Mutating a minibinder against a DUF4442 domain-containing protein

The target is a DUF4442 domain-containing protein from the Bacteroidota/Chlorobiota group.

Target sequence: MANANPFARIADRYDGTPPRLRPPLVTQAVGEVIPFVDTAGCFVEAYTPRRVAVRLDNEERLHNHLGGLHAAALALLAETATGLVVALNVPDGSSPLLRTMDISFENFARDAVQAEATLTDAETSQVRSRPLGQIAVDVALTAPDDDTTLVAGTLTWAWVPEARLVDEGER

Starting binder: GFDEIIKEVKGGNISEESKKKAKKIVDELSKIDIDYEDKIIKLLEKFPELSDKQVDKIVKYAKKLNLKLDELAAFILILIQ

The predicted pose of the binder on its target:
Amino acid sequence: MANANPFARIADRYDGTPPRLRPPLVTQAVGEVIPFVDTAGCFVEAYTPRRVAVRLDNEERLHNHLGGLHAAALALLAETATGLVVALNVPDGSSPLLRTMDISFENFARDAVQAEATLTDAETSQVRSRPLGQIAVDVALTAPDDDTTLVAGTLTWAWVPEARLVDEGER
Amino acid sequence: GFDEIIKEVKGGNISEESKKKAKKIVDELSKIDIDYEDKIIKLLEKFPELSDKQVDKIVKYAKKLNLKLDELAAFILILIQ
């Protein structure tokens, strides 16, 4: 009765794919599952149960009033990196949901930005071992060229059984 | 199709040898009973001269536009000339 986890399926699909082809194929696959991530133009550079890295280029359509990346685009990038690294580990039949986002905008983002989120072995085991739970994930958004921290924070993700979500819909 | 796309390329500098190679690869892949995405992977492996950015662009357009293999091969030749 449990539905397959689409994020884990993406990782499985491309496990044997040549390394230079994985990021663009994963990027397209993730965008099909999460349309807003595709709309913003997020590029998934690393995609493993322990580490996700996502890049966003500074394009005019993402600008704030000063010509840098809009804070909401940066927030999306943080959500995407942390959400994907949790989602990769979520058991079949459950779905990740964001509970809190606590991030600080530390420096102006004028160029491409990379978000990185990691889980320890213990954290992956925690997520994988139960159909319901919550986990805090640290994220750092940096400028790729000089590693300047642009955004830093912690996002708290839950994962909940999908049956619980369908029952609330009464349909 | 392939020939129409190549004809529309401004400059027209793609060699007949390159066109023949691409058409042969597409023909061979079209006969294999594997999914389309694995055909994209095999096609791209035949063009190691592609940069990472070119590969990213090719994959994006193949998926977004549902390009047929012959159209994709033509696009590759245009990008690498």

All structures and binding changes described here are computational predictions, not laboratory measurements.

What happens when the starting binder receives p.Glu37Met, p.Ile41His and p.Lys64Leu? The combination is predicted to be very harmful, and the binder docks differently. In its third helix, Glu37 loses a salt bridge to target Arg13 and a hydrogen bond to target Tyr14, while Ile41 loses its packing against target Pro18, Leu21 and Leu25. Position 64 trades a salt bridge with target Asp38 for contact with target Phe43.

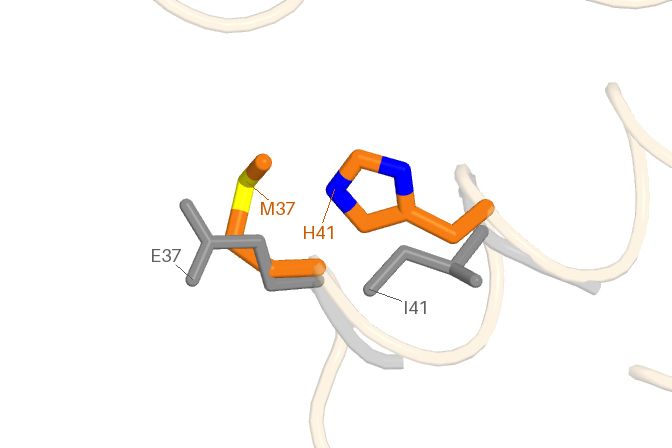
p.Ile41His and p.Glu37Met, with the old binder overlaid on the new pose; close-ups show old side chains in gray, new ones in orange and target residues, when near enough, in blue. Each close-up shows one of several predicted models, with close polar atoms joined by dashes; the text counts only contacts that most of the models share.

How do p.Glu37Leu, p.Ile41Thr and p.Leu50Glu fare together? They are predicted to be severely harmful, leaving no reliable docking arrangement. Leucine cannot pair with target Arg13, and threonine offers less nonpolar surface than isoleucine. Loop residue Leu50 holds target Arg20 through a backbone hydrogen bond, so its side chain's role is less clear.

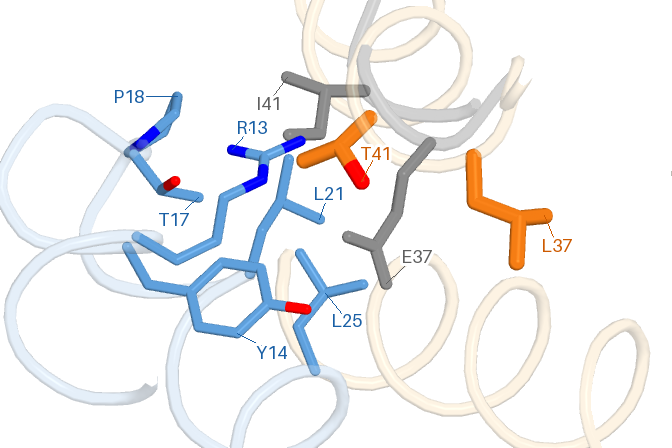
p.Ile41Thr and p.Glu37Leu, overlaid on the starting pose near target Arg13, Tyr14, Pro18, Leu21 and Leu25.

What does p.Val59Ile do in the fourth helix? It is predicted to be harmful. Isoleucine keeps valine's packing on target Pro24 and Leu25 and also reaches Gln28, while binder Lys60 gains a salt bridge to target Asp38. These added contacts do not explain the decline.

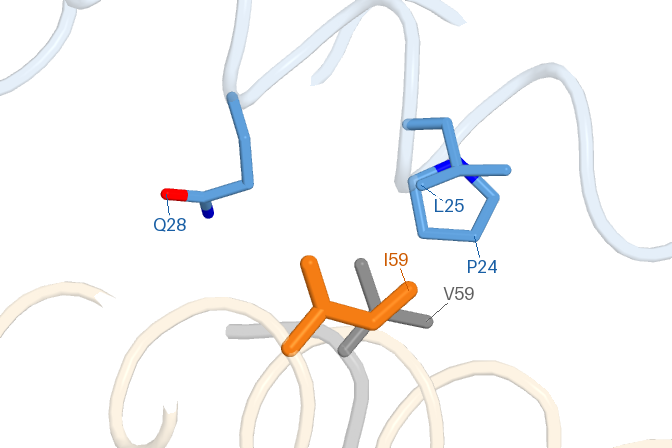
p.Val59Ile beside target Pro24, Leu25 and Gln28.

What about p.Asp52Tyr, earlier in that helix? The prediction is strongly harmful. A salt bridge to target Arg20 gives way to ring packing against target Arg20, Pro23 and Phe43. Several other contacts shift, suggesting that the bulky ring disturbs the fit.

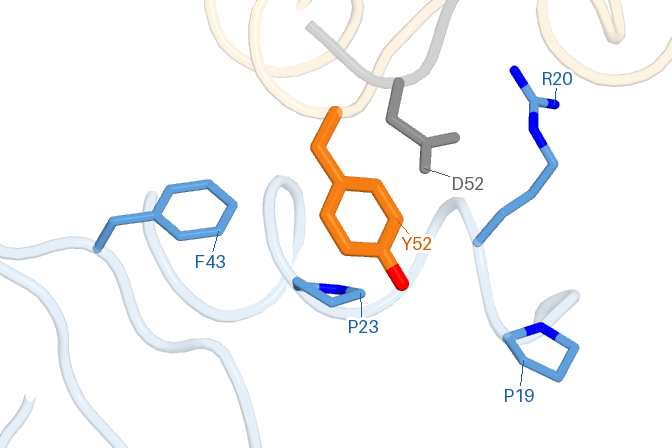
p.Asp52Tyr among target Pro19, Arg20, Pro23 and Phe43.

How does the binder respond to p.Glu37Phe, p.Asp38Leu and p.Leu50Glu? This variant is predicted to be very harmful, and its placement is uncertain. Binder Glu37 and Asp38 both pair with the positive target Arg13, which neither nonpolar replacement can do, though no single mutation can be blamed.

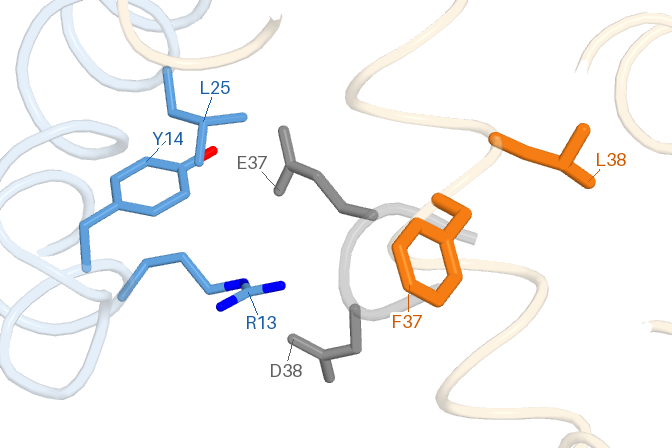
p.Glu37Phe and p.Asp38Leu, overlaid on the starting pose near target Arg13, Tyr14 and Leu25.

What follows from p.Val55Thr, a swap between similar shapes? A large harmful effect is predicted. Binder Val55, in the fourth helix, only grazes target Arg20, Leu21 and Pro24, whereas threonine packs against Pro24. Its hydroxyl may be poorly suited to these largely nonpolar surroundings.

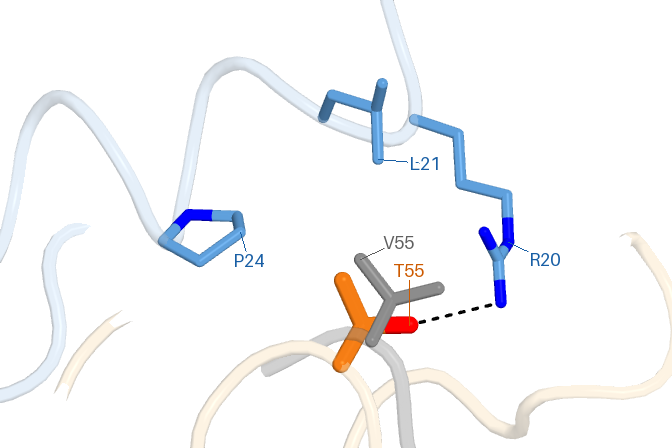
p.Val55Thr near target Arg20, Leu21 and Pro24.

What is the effect of p.Asp35Ser, in the loop before the third helix? It is predicted to be markedly harmful. Aspartate forms a salt bridge with target Arg13, which the neutral serine hardly reaches. Charge pairing probably matters here, even with two other binder acids nearby.

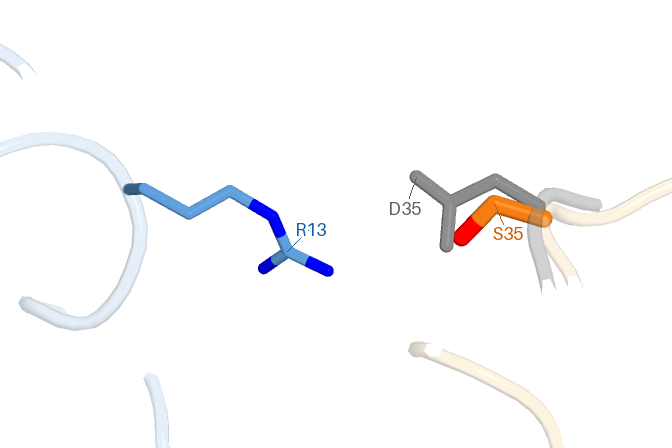
p.Asp35Ser beside target Arg13.

How do p.Asp35Glu, p.Val55Ala and p.Lys64Phe work out? Together they are predicted to be very harmful. The binder shifts, with Phe64 against target Phe43 and neither Glu35 nor Ala55 holding a stable contact. Keeping the charge at position 35 does not preserve its salt bridge in this combination.

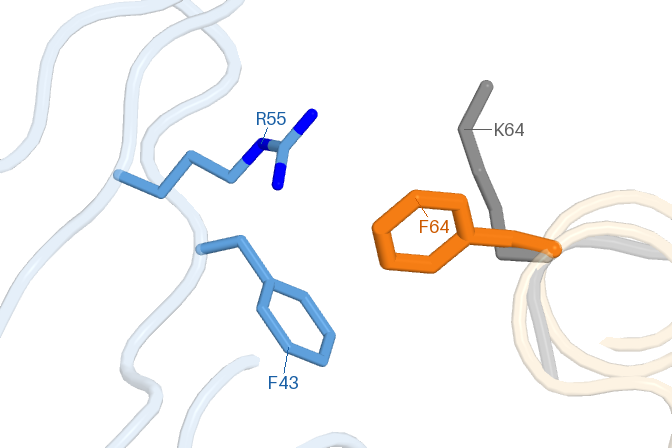
p.Lys64Phe near target Phe43 and Arg55, with the old binder overlaid on the new pose.

What does p.Glu37Val do alone? It is predicted to be severely harmful, with no dependable pose. Valine can form neither the salt bridge to target Arg13 nor the hydrogen bond to Tyr14, and it is a poorer helix former. This isolated change suggests that binder Glu37 is an anchor.

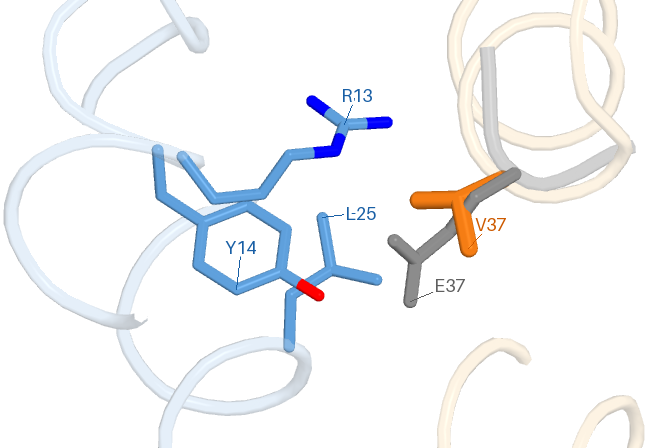
p.Glu37Val, overlaid on the starting pose near target Arg13, Tyr14 and Leu25.

And p.Asp38Trp, next door on the binder? This is predicted to be strongly harmful. The salt bridge to target Arg13 disappears, and tryptophan only brushes target Gly16 and Thr17. Binder Asp35 also loses Arg13, so the acidic cluster seems to work as a unit.

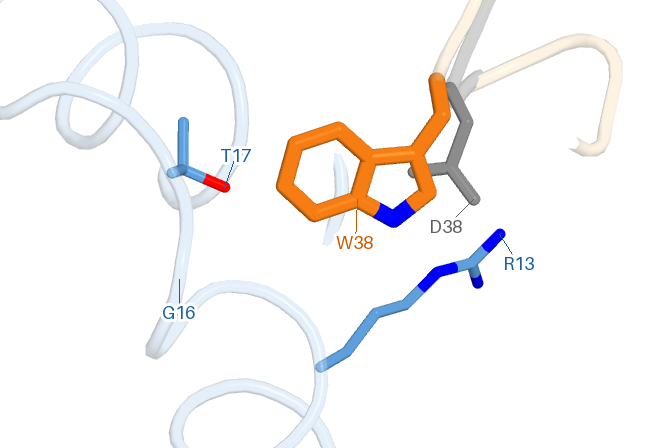
p.Asp38Trp near target Arg13, Gly16 and Thr17.

What happens with p.Asp56Leu, in the fourth helix? It is predicted to be helpful, and this variant becomes the current lead. Aspartate lies against target Pro24 and Phe43; leucine keeps both and adds Thr27 and Gln28. A nonpolar side chain probably suits these rings better than a charge. Binder Lys53 gains a salt bridge to target Asp57, while binder Asp52 loses its bridge to target Arg20, which is evidently dispensable here.

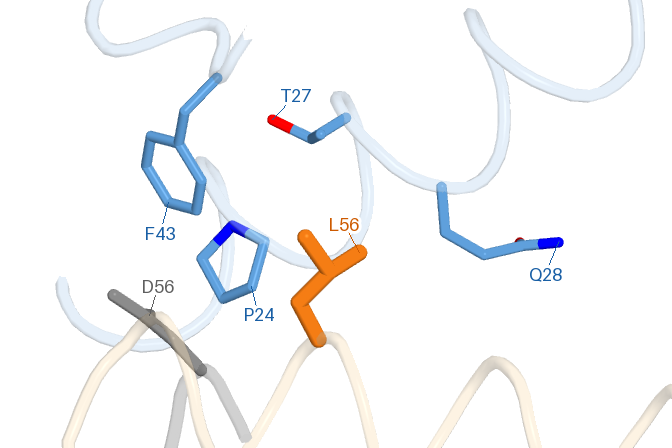
p.Asp56Leu against target Pro24, Thr27, Gln28 and Phe43.

How does the current lead take p.Leu44Phe, p.Phe47Asn and p.Leu56Ala? The set is predicted to be very harmful, and docking becomes unreliable. In the lead, Leu44 rests on target Leu21 and makes a backbone hydrogen bond to Arg20, which binder Phe47 skims. Alanine probably cannot fill Leu56's space, but the three effects are inseparable.

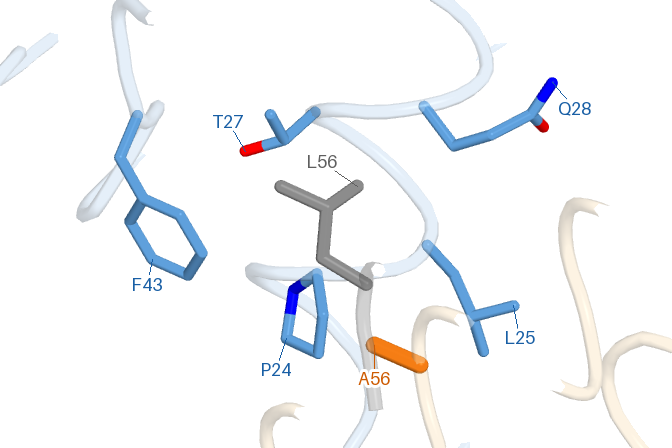
p.Leu56Ala, overlaid on the lead's pose near target Pro24, Leu25, Thr27, Gln28 and Phe43.

What comes of p.Ile41Lys, p.Leu56Asp and p.Gln81Asp? The predicted result is severely harmful. The binder repositions, losing Ile41's packing on target Leu25 and all of Leu56's contacts. Both sites exchange a nonpolar group for a charge, a plausible cause. Terminal position 81 has no lasting contact either way.

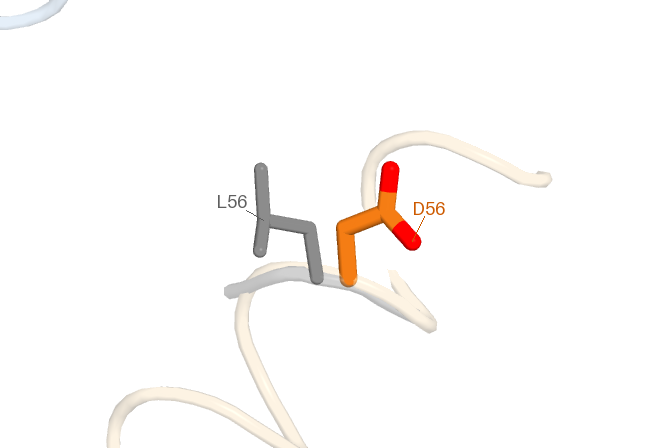
p.Leu56Asp, with the old binder overlaid on the new pose.

What if the current lead carries p.Leu44Arg, p.Glu45Asn and p.Phe47Tyr? This is predicted to be very harmful, with no trustworthy placement. Arginine would put a positive charge beside target Leu21 and Arg20, and asparagine shortens the side chain resting on target Pro18. Either could contribute, as could the tyrosine.

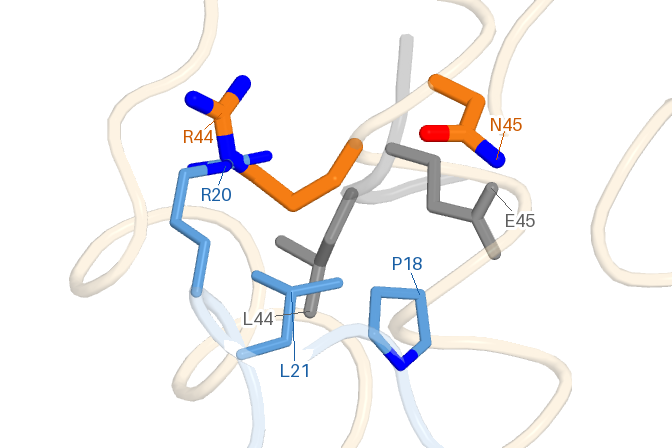
p.Leu44Arg and p.Glu45Asn, overlaid on the lead's pose near target Pro18, Arg20 and Leu21.

What do p.Ile6Met, p.Asp27Lys and p.Leu72Ile do in the first, second and fifth helices? They are predicted to be helpful, and all three join the current lead. None of these positions consistently touches the target, before or after, although binder Lys63 gains a salt bridge to target Glu32. The effect may be indirect, and no one mutation can take the credit.

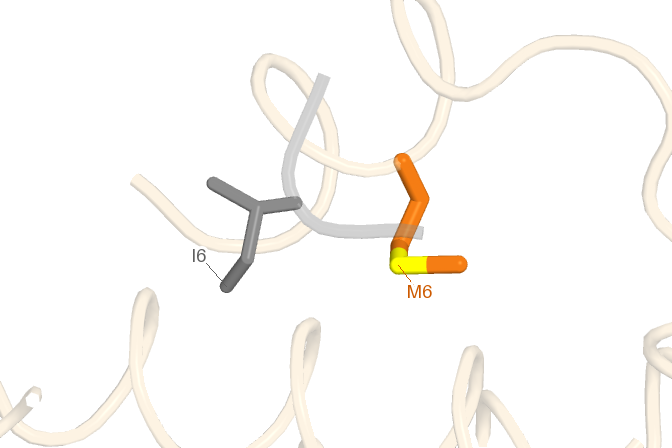
p.Ile6Met, with the old binder overlaid on the new pose.

How does this lead respond to p.Glu37Ser, p.Glu45Lys and p.Leu56Lys? They are predicted to be strongly harmful. The binder sits differently, and the three positions lose their contacts: 37 with target Arg13 and Tyr14, 45 with Pro18, and 56 with the patch around Pro24 and Phe43. Removing an acidic anchor while charging a nonpolar contact could explain this.

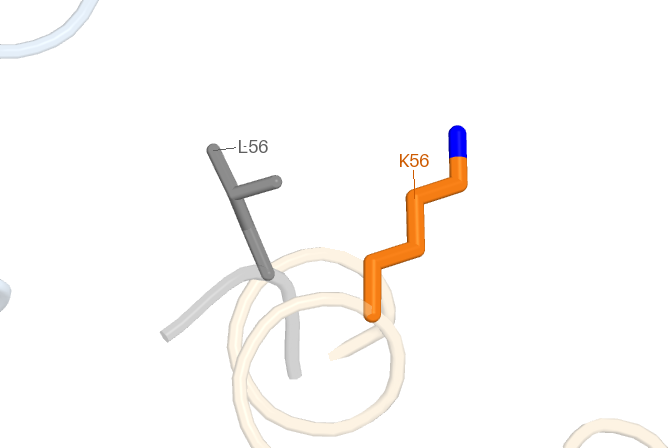
p.Leu56Lys, with the old binder overlaid on the new pose.

The best design overall carries p.Ile6Met, p.Asp27Lys, p.Asp56Leu and p.Leu72Ile. It is predicted to improve on the starting binder, and its interface is modelled with confidence.

Final binder: GFDEIMKEVKGGNISEESKKKAKKIVKELSKIDIDYEDKIIKLLEKFPELSDKQVLKIVKYAKKLNLKLDEIAAFILILIQ

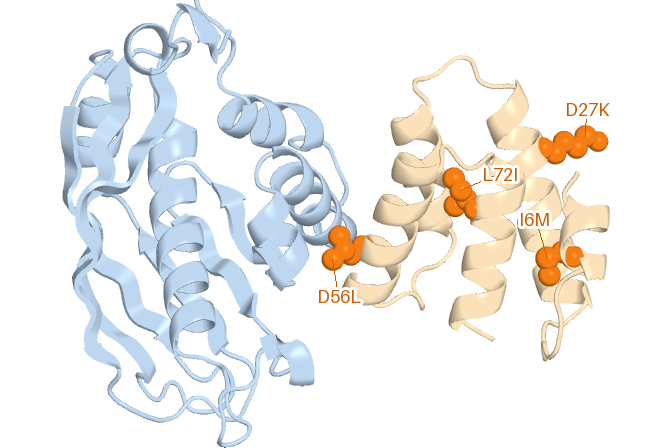
The final complex, with the target in pale blue, the binder in pale orange and side chains differing from the start as orange spheres.

The predictions favor an acidic cluster of binder Asp35, Glu37 and Asp38 around target Arg13, with Glu37 also hydrogen bonding to Tyr14. Alongside it, they favor aliphatic side chains at binder positions 41, 44, 55, 56 and 59, covering target Leu21, Pro24, Leu25 and Phe43. Leucine at 56 is the only individually demonstrated predicted gain, and valine is preferred to isoleucine at 59.

In the final model, salt bridges complete the interface: binder Asp52, Lys53, Lys60 and Lys63 pair with target Arg55, Asp57, Asp38 and Glu32, respectively, though their individual value is not established. The predictions argue against neutralizing the acidic cluster, making the aliphatic contacts polar or charged, and placing bulky rings at binder positions 38 or 52, even when a change brings new contacts.